# Shaping a nanobody against a bacterial MbtH-like domain-containing protein

Target, an MbtH-like domain-containing protein: MNTNEQDDNTIYLVVVNHEEQYSIWPKWKQELPLGWKSVGKEGFKKECLDYIAEVWTDMRPLSLRQAMKESEEVSH

Starting nanobody, numbered sequentially rather than by an antibody scheme: QLQLVESGGGLVQAGGSMRLSCAASGSIRLYIMGWHRQAPGKQRELVAAILSVKTFYDDSVKGRFTISRDNTKNTVYLQMNSLKVEDTAVYYCARRDVEAGRGNYWGQGTQVTVSS

Here is the predicted structure of the unmutated complex.
């Protein structure tokens, strides 16, 4: 019997912060960490990670992406 | 405690290729595995990451670098092609837990030096 993957019956929430970075959070803990919001996806750990892999295509923080875009626009 | 050991670095001429390996002492399944680099005088930056079968690359390395993993060997690879002098850095392997509030594990780093 495999360890964490097959025996993990915990339901997780997929959560996102204001920098568009994704994580998971055990549903049983009830309170989300400060600065994180649920995106409305929940499930077993693998299902949540597969979802994150589908939706999180640029892992740079949002503020860095915006700073790089502003630098490009100003640069000659 | 989890250990990550990078290997494969060294000196290479510009235009050349190099493959880095990161051996983990524990499972890498269901984690975000990544390669970061730190050039002298700069902050450490994410180069490539892999979660499941999905990959992410910094724009500066797209088309030249490929991250891959072998879960049965608990090993992550970075294939670096068409190397440039600006790729010179210490390269670090990282394992990130996807649960919020958990920390990262880092390797000790491997030096990559690209000469013109």
């Amino acid at each position: 019997m495999n360890t964490n993957e097959q025996d993990d019956n915990t339901i997780y929430l997929v959560v996102v912060n204001h920098e568009e970075q994704y994580s998971i959070w055990p549903k049983w803990k009830q309170e989300l960490p400060l600065g994180w919001k649920s995106v409305g996806k929940e499930g077993f750990k693998k299902e949540c990670l597969d979802y994150i892999a589908e939706v999180w295509t640029d892992m740079r923080p949002l503020s860095l992406r915006q700073a790089m875009k502003e630098s490009e626009e100003v640069s000659h | 405690q989890l250990q990550l050991v990078e290997s494969g670095g060294g000196l290479v001429q510009a235009g050349g290729s190099m493959r880095l390996s990161c051996a983990a002492s524990g499972s890498i399944r269901l984690y975000i595995m990544g390669w970061h680099r730190q050039a002298p005088g700069k902050q450490r930056e994410l180069v490539a990451a892999i979660l499941s079968v999905k990959t992410f690359y910094d724009d500066s390395v797209k088309g030249r670098f490929t991250i891959s993993r072998d879960n049965t060997k608990n090993t992550v690879y970075l294939q670096m092609n068409s190397l440039k002098v600006e790729d010179t850095a210490v390269y670090y392997c990282a394992r990130r837990d996807v649960e919020a509030g958990r920390g990262n594990y880092w390797g000790q780093g491997t030096q990559v030096t690209v000469s013109s």

Every structure and every effect on binding described here comes from computational prediction, not from a laboratory measurement.

## CDR3 and the target's strand

The first variant is A100E. Binder A100 shares a backbone hydrogen bond with target I24 and rests against target W25 and W36. With this change, predicted binding suffers, so the starting design remains the template, the best design so far. No reliable pose emerges for the variant. One inference is that the loop, as it sits here, cannot accommodate a longer, charged side chain.

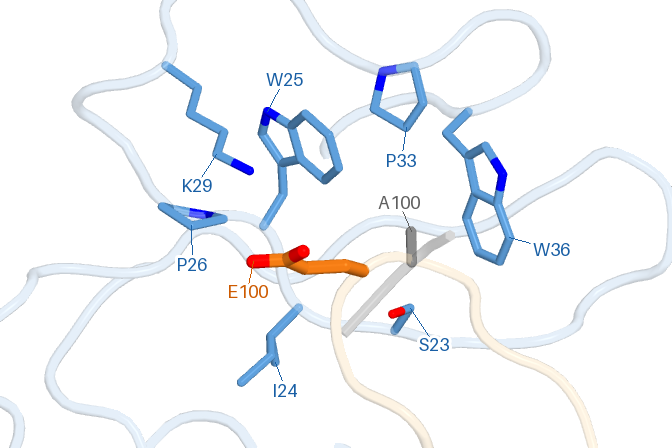
A100E, with the old side chain in gray, the new one in orange, and target residues including I24, W25 and W36 in blue. The close-ups each come from a single predicted structure, whose polar contacts are dashed; the description keeps to bonds found in a majority of the models.

V98H/A100G changes the same alanine along with binder V98, which pairs with the backbone of target I24 and contacts target I24 and L49. Introduced into the template, the pair produces a predicted loss in binding. Its placement is uncertain. Histidine adds polarity and glycine adds flexibility, and either could unsettle the backbone pairing.

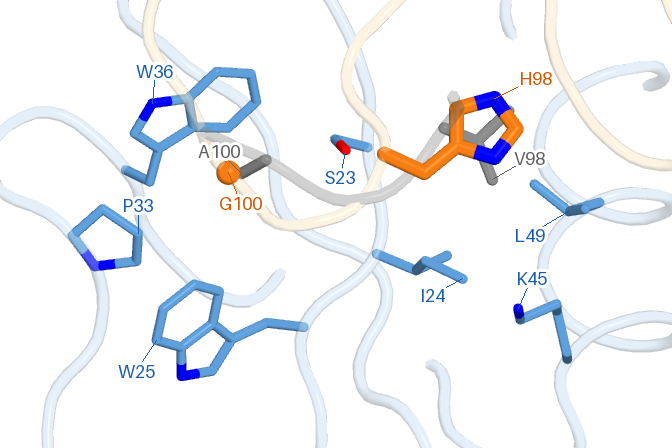
V98H/A100G near target I24, W25, W36 and L49.

R96Y replaces a binder arginine that hydrogen-bonds to target S23 and the backbone of target Y22. The computed effect is a probable impairment. The new contacts cannot be assigned, but a rigid ring may be a poor substitute for arginine's flexible reach.

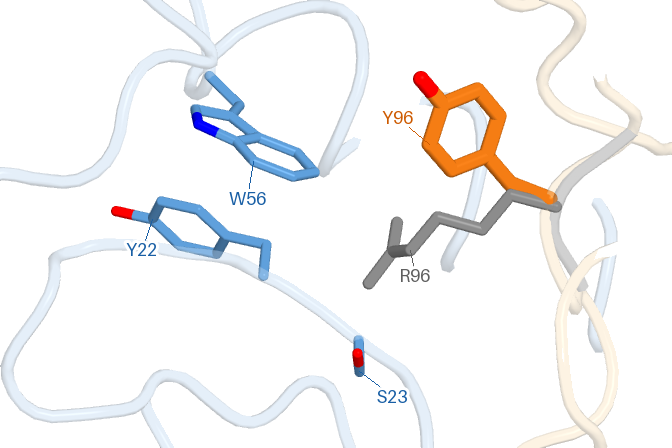
R96Y laid onto the template's pose, beside target Y22, S23 and W56.

E99Y alters a binder glutamate that lies against target P26 and forms a salt bridge with target K29. Following the change, the modelled complex is less stable. Without a dependable pose, the cause stays open, though the bulk of an aromatic ring is one candidate.

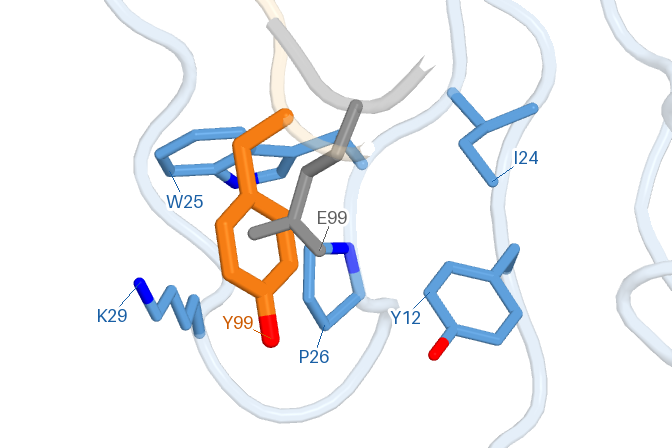
E99Y near target Y12, I24, P26 and K29.

## Around target W56

I32E/R96S changes binder I32, which only grazes target W56, and binder R96, the partner of target Y22 and S23. This variant is predicted to bind more loosely than the template. Its geometry is unresolved, and the cost could come from an acid beside tryptophan, from serine's short reach, or from both.

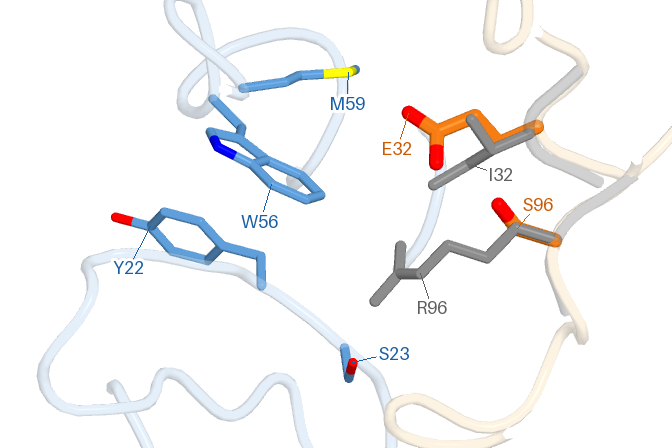
I32E/R96S laid onto the template's pose, with target Y22, S23, W56 and M59.

I32D changes only the isoleucine at the edge of target W56. The result is a loss in predicted affinity. No trustworthy pose is available, but the single change suggests that position 32 dislikes an acid, which would have to shed water to approach this nonpolar surface.

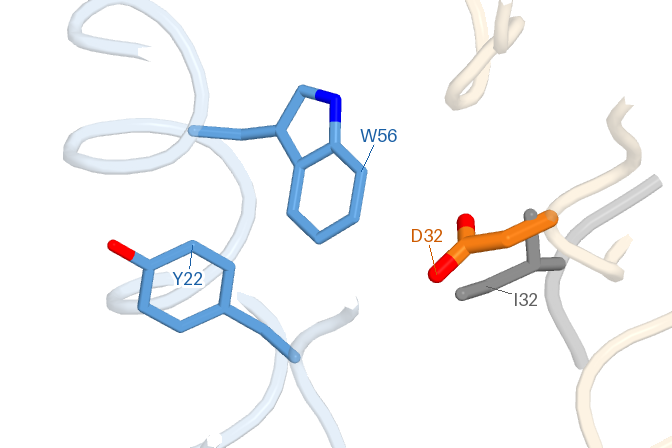
I32D beside target Y22 and W56.

## CDR2 and the target's helix and loop

K54Y/F56R replaces binder K54, which leans on target A53, and binder F56, which covers target D58, M59 and R60. Binding is expected to suffer with this pair. Neither new side chain can be placed with confidence. Arginine may forfeit aromatic packing and repel target R60, although the tyrosine could also be responsible.

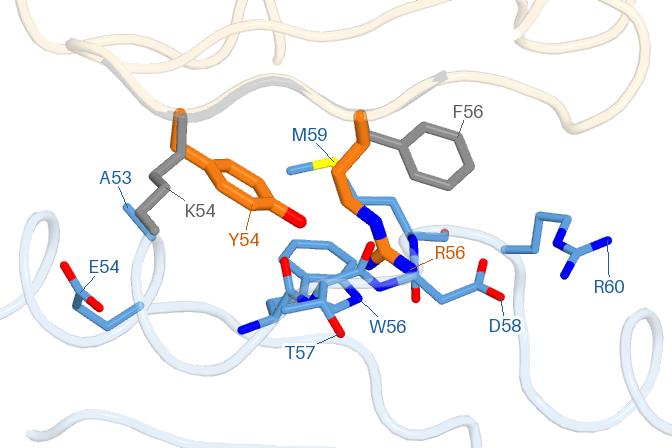
K54Y/F56R laid onto the template's pose, near target A53, E54, D58, M59 and R60.

L51F exchanges the binder leucine that sits against target helix residues I52 and A53. In the template, it produces a loss in computed binding. The variant has no well-defined pose. Since both side chains are hydrophobic, the likely problem is the size or shape of the ring.

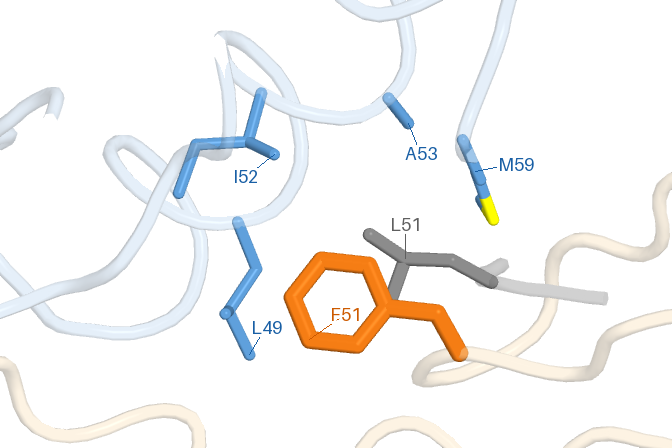
L51F among target L49, I52, A53 and M59.

## CDR3 and the surrounding contacts

F56R/V98I changes the binder phenylalanine over target D58, M59 and R60, together with the binder valine against target I24 and L49. The prediction is a probable impairment. The resulting contacts are uncertain. F56R has now appeared in two weaker variants, which casts suspicion on it, but neither isolates its effect.

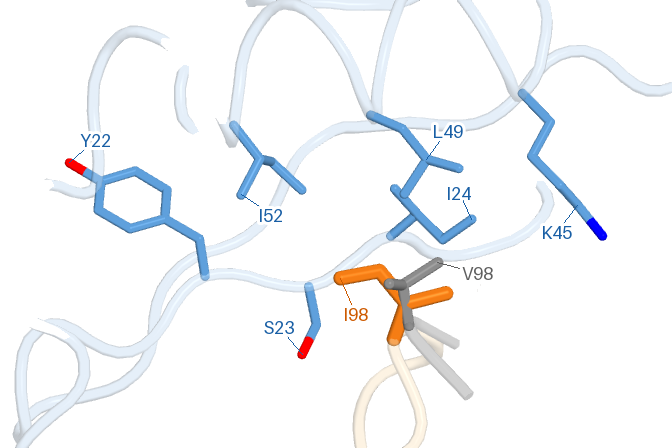
V98I near target I24, L49 and I52.

L30M/E99F alters binder L30, in slight contact with target K45 and L49, and binder E99, which meets target P26 and K29. After these changes, the complex is predicted to be less stable. No clear binding geometry results. A second aromatic residue at position 99 fits the idea that rings are too bulky there, though methionine may contribute.

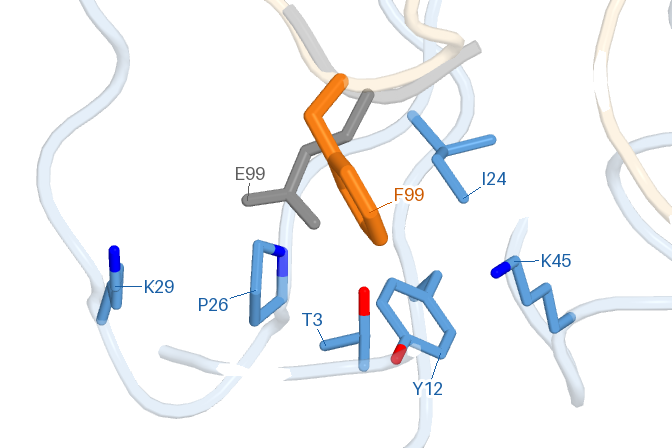
E99F near target Y12, I24, P26 and K29.

I32L/E99V replaces the binder isoleucine that brushes target W56 and the binder glutamate beside target P26 and K29. This variant is predicted to bind more tightly than the template, and both changes are carried forward.

Binder L32 now presses against target W56 and M59, while binder V99 contacts target I24 and gives up the salt bridge. Leucine branches farther from the backbone than isoleucine, which may help it reach this patch, and valine offers a compact nonpolar surface. Either or both could account for the gain.

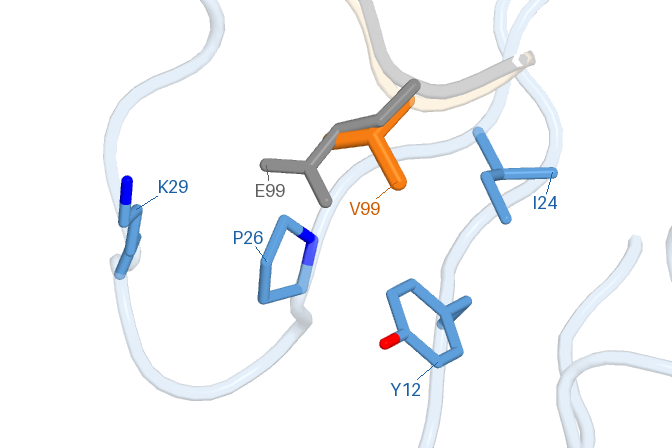
E99V with target Y12, I24, P26 and K29.

## Beside target E5 and M59

R29K/A49D changes binder R29, which forms a salt bridge with target E5, and binder A49, which just reaches target M59. Predicted affinity falls sharply relative to the new template. The variant cannot be positioned reliably. Lysine keeps the charge but may miss arginine's geometry, while aspartate may be poorly tolerated beside methionine; their effects cannot be separated.

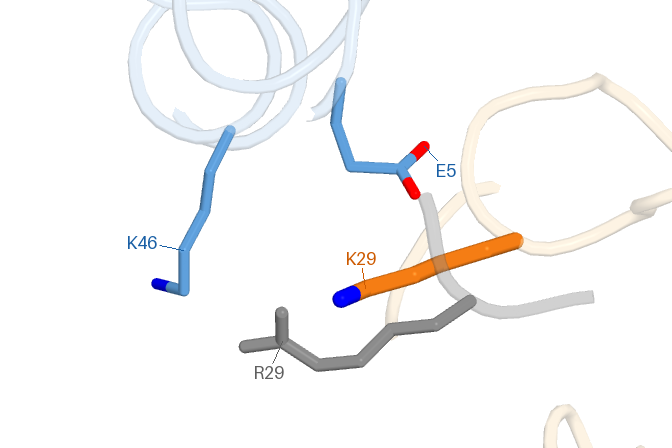
R29K near target E5 and K46.

## CDR3 along target I24

A100E is now made in the template carrying I32L/E99V, where binder A100 pairs with the backbone of target I24 and touches target W36. Modelled binding suffers greatly. Again there is no credible pose, so the contacts offer no explanation, though this loop arrangement may still leave glutamate without a suitable place.

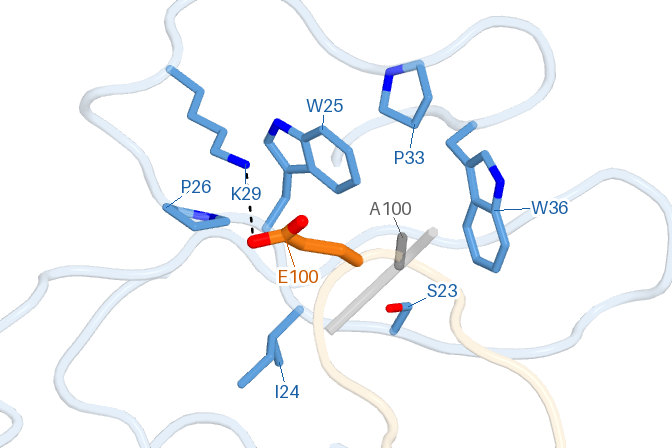
A100E near target I24, W25, K29 and W36.

V98L lengthens the binder valine that contacts target I24 and L49 and hydrogen-bonds to the I24 backbone. Introduced into the template, it produces a large gain in predicted binding and is kept.

Binder L98 retains the backbone bond and the contact with target L49, while much changes elsewhere. Binder L30 settles against target K46, binder S52 hydrogen-bonds to target D50, and binder D97 forms a salt bridge with target K45. Meanwhile, binder L32 leaves target W56, and binder R96 loses its bonds to target Y22 and S23. The longer side chain appears to reseat the nanobody toward the target's helix, so the benefit may be spread across the interface.

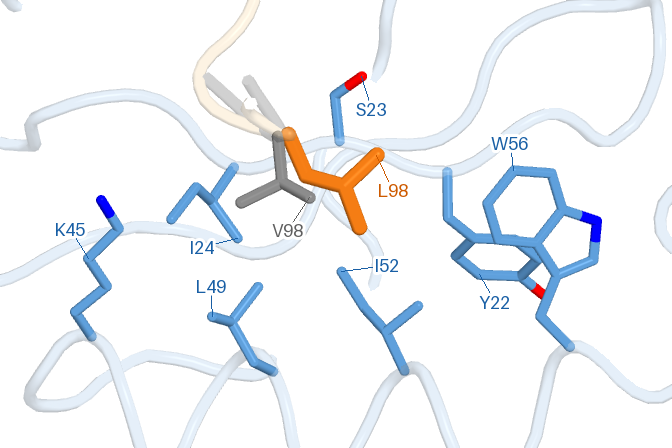
V98L among target Y22, I24, L49, I52 and W56.

L98I swaps that leucine, with its bond to target I24 and its contact with target L49, for an isomer. The computed outcome is a probable impairment, so leucine stays. Binder I98 keeps the backbone bond and touches target S23, I24 and L49, but the salt bridge between binder D97 and target K45 disappears. Isoleucine, like valine, branches next to the backbone, and that shape may seat the loop less well even while touching more neighbors.

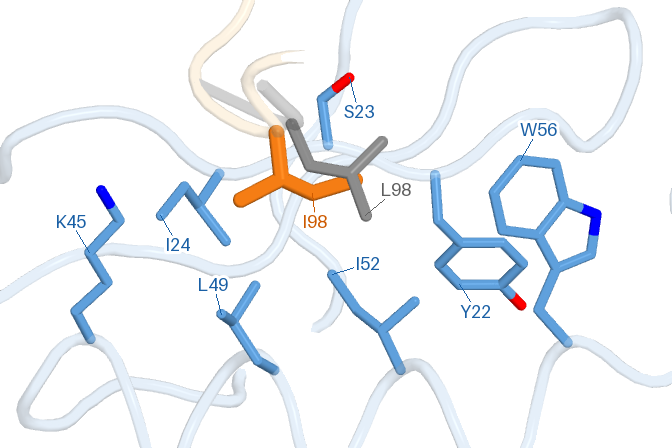
L98I with target S23, I24, K45 and L49.

A100E is next made in the template carrying I32L/V98L/E99V, where binder A100 bonds to the backbone of target I24 and lies against target W25. Following the change, the predicted complex is more stable, and this variant becomes the template.

Binder E100 preserves the backbone pairing, adds a backbone hydrogen bond to target S23, lies along target W25, P26 and K29, and forms a salt bridge with that lysine. Binder G101 also bonds to target S23, and binder L32 regains target W56, although binder D97 loses its salt bridge with target K45. This same change was strongly disfavored in a template differing only at position 98. Leucine there plausibly positions the loop so that glutamate can reach a charged partner.

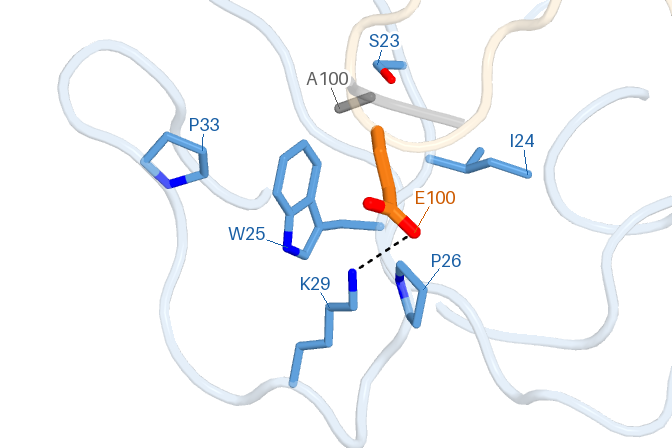
A100E with target S23, I24, W25, P26 and K29.

## The whole interface

The best design overall carries I32L/V98L/E99V/A100E. It is predicted to bind far better than the starting nanobody, and its interface is modelled with confidence.

Final sequence: QLQLVESGGGLVQAGGSMRLSCAASGSIRLYLMGWHRQAPGKQRELVAAILSVKTFYDDSVKGRFTISRDNTKNTVYLQMNSLKVEDTAVYYCARRDLVEGRGNYWGQGTQVTVSS

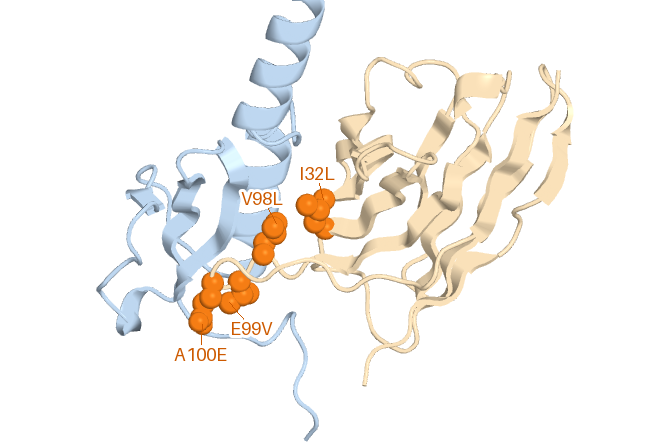
The final complex, with the target in pale blue, the binder in pale orange, and the side chains of I32L/V98L/E99V/A100E as orange spheres.

The predictions favor a CDR3 that runs along the target's strand, with the backbones of binder residues 98 and 100 bonded to target I24. Leucine is preferred at position 98, against target L49 and W56, over valine or isoleucine. Compact valine suits position 99, beside target Y12 and I24. Glutamate at position 100 pairs with target K29, but is favored only with binder L98 in place, so a rejected change can deserve another look once its neighbors differ.

Around this core, the favored design has binder L32 on target W56 and M59, although its benefit is not separated from that of binder V99. It keeps binder L51 on target I52 and A53, binder F56 on target D58 and M59, and binder L30 on target K46 and L49. Binder Y31, S52 and K54 supply polar links to target E5, D50 and E54, respectively.

The predictions discourage an acid at binder position 32 and the aromatic replacements tried at 51, 96 and 99. They also disfavor variants containing F56R, V98H/A100G or R29K/A49D, without singling out one change. Overall, they favor preserved backbone pairing, aliphatic side chains shaped to the nonpolar patches, and charges placed within reach of a partner.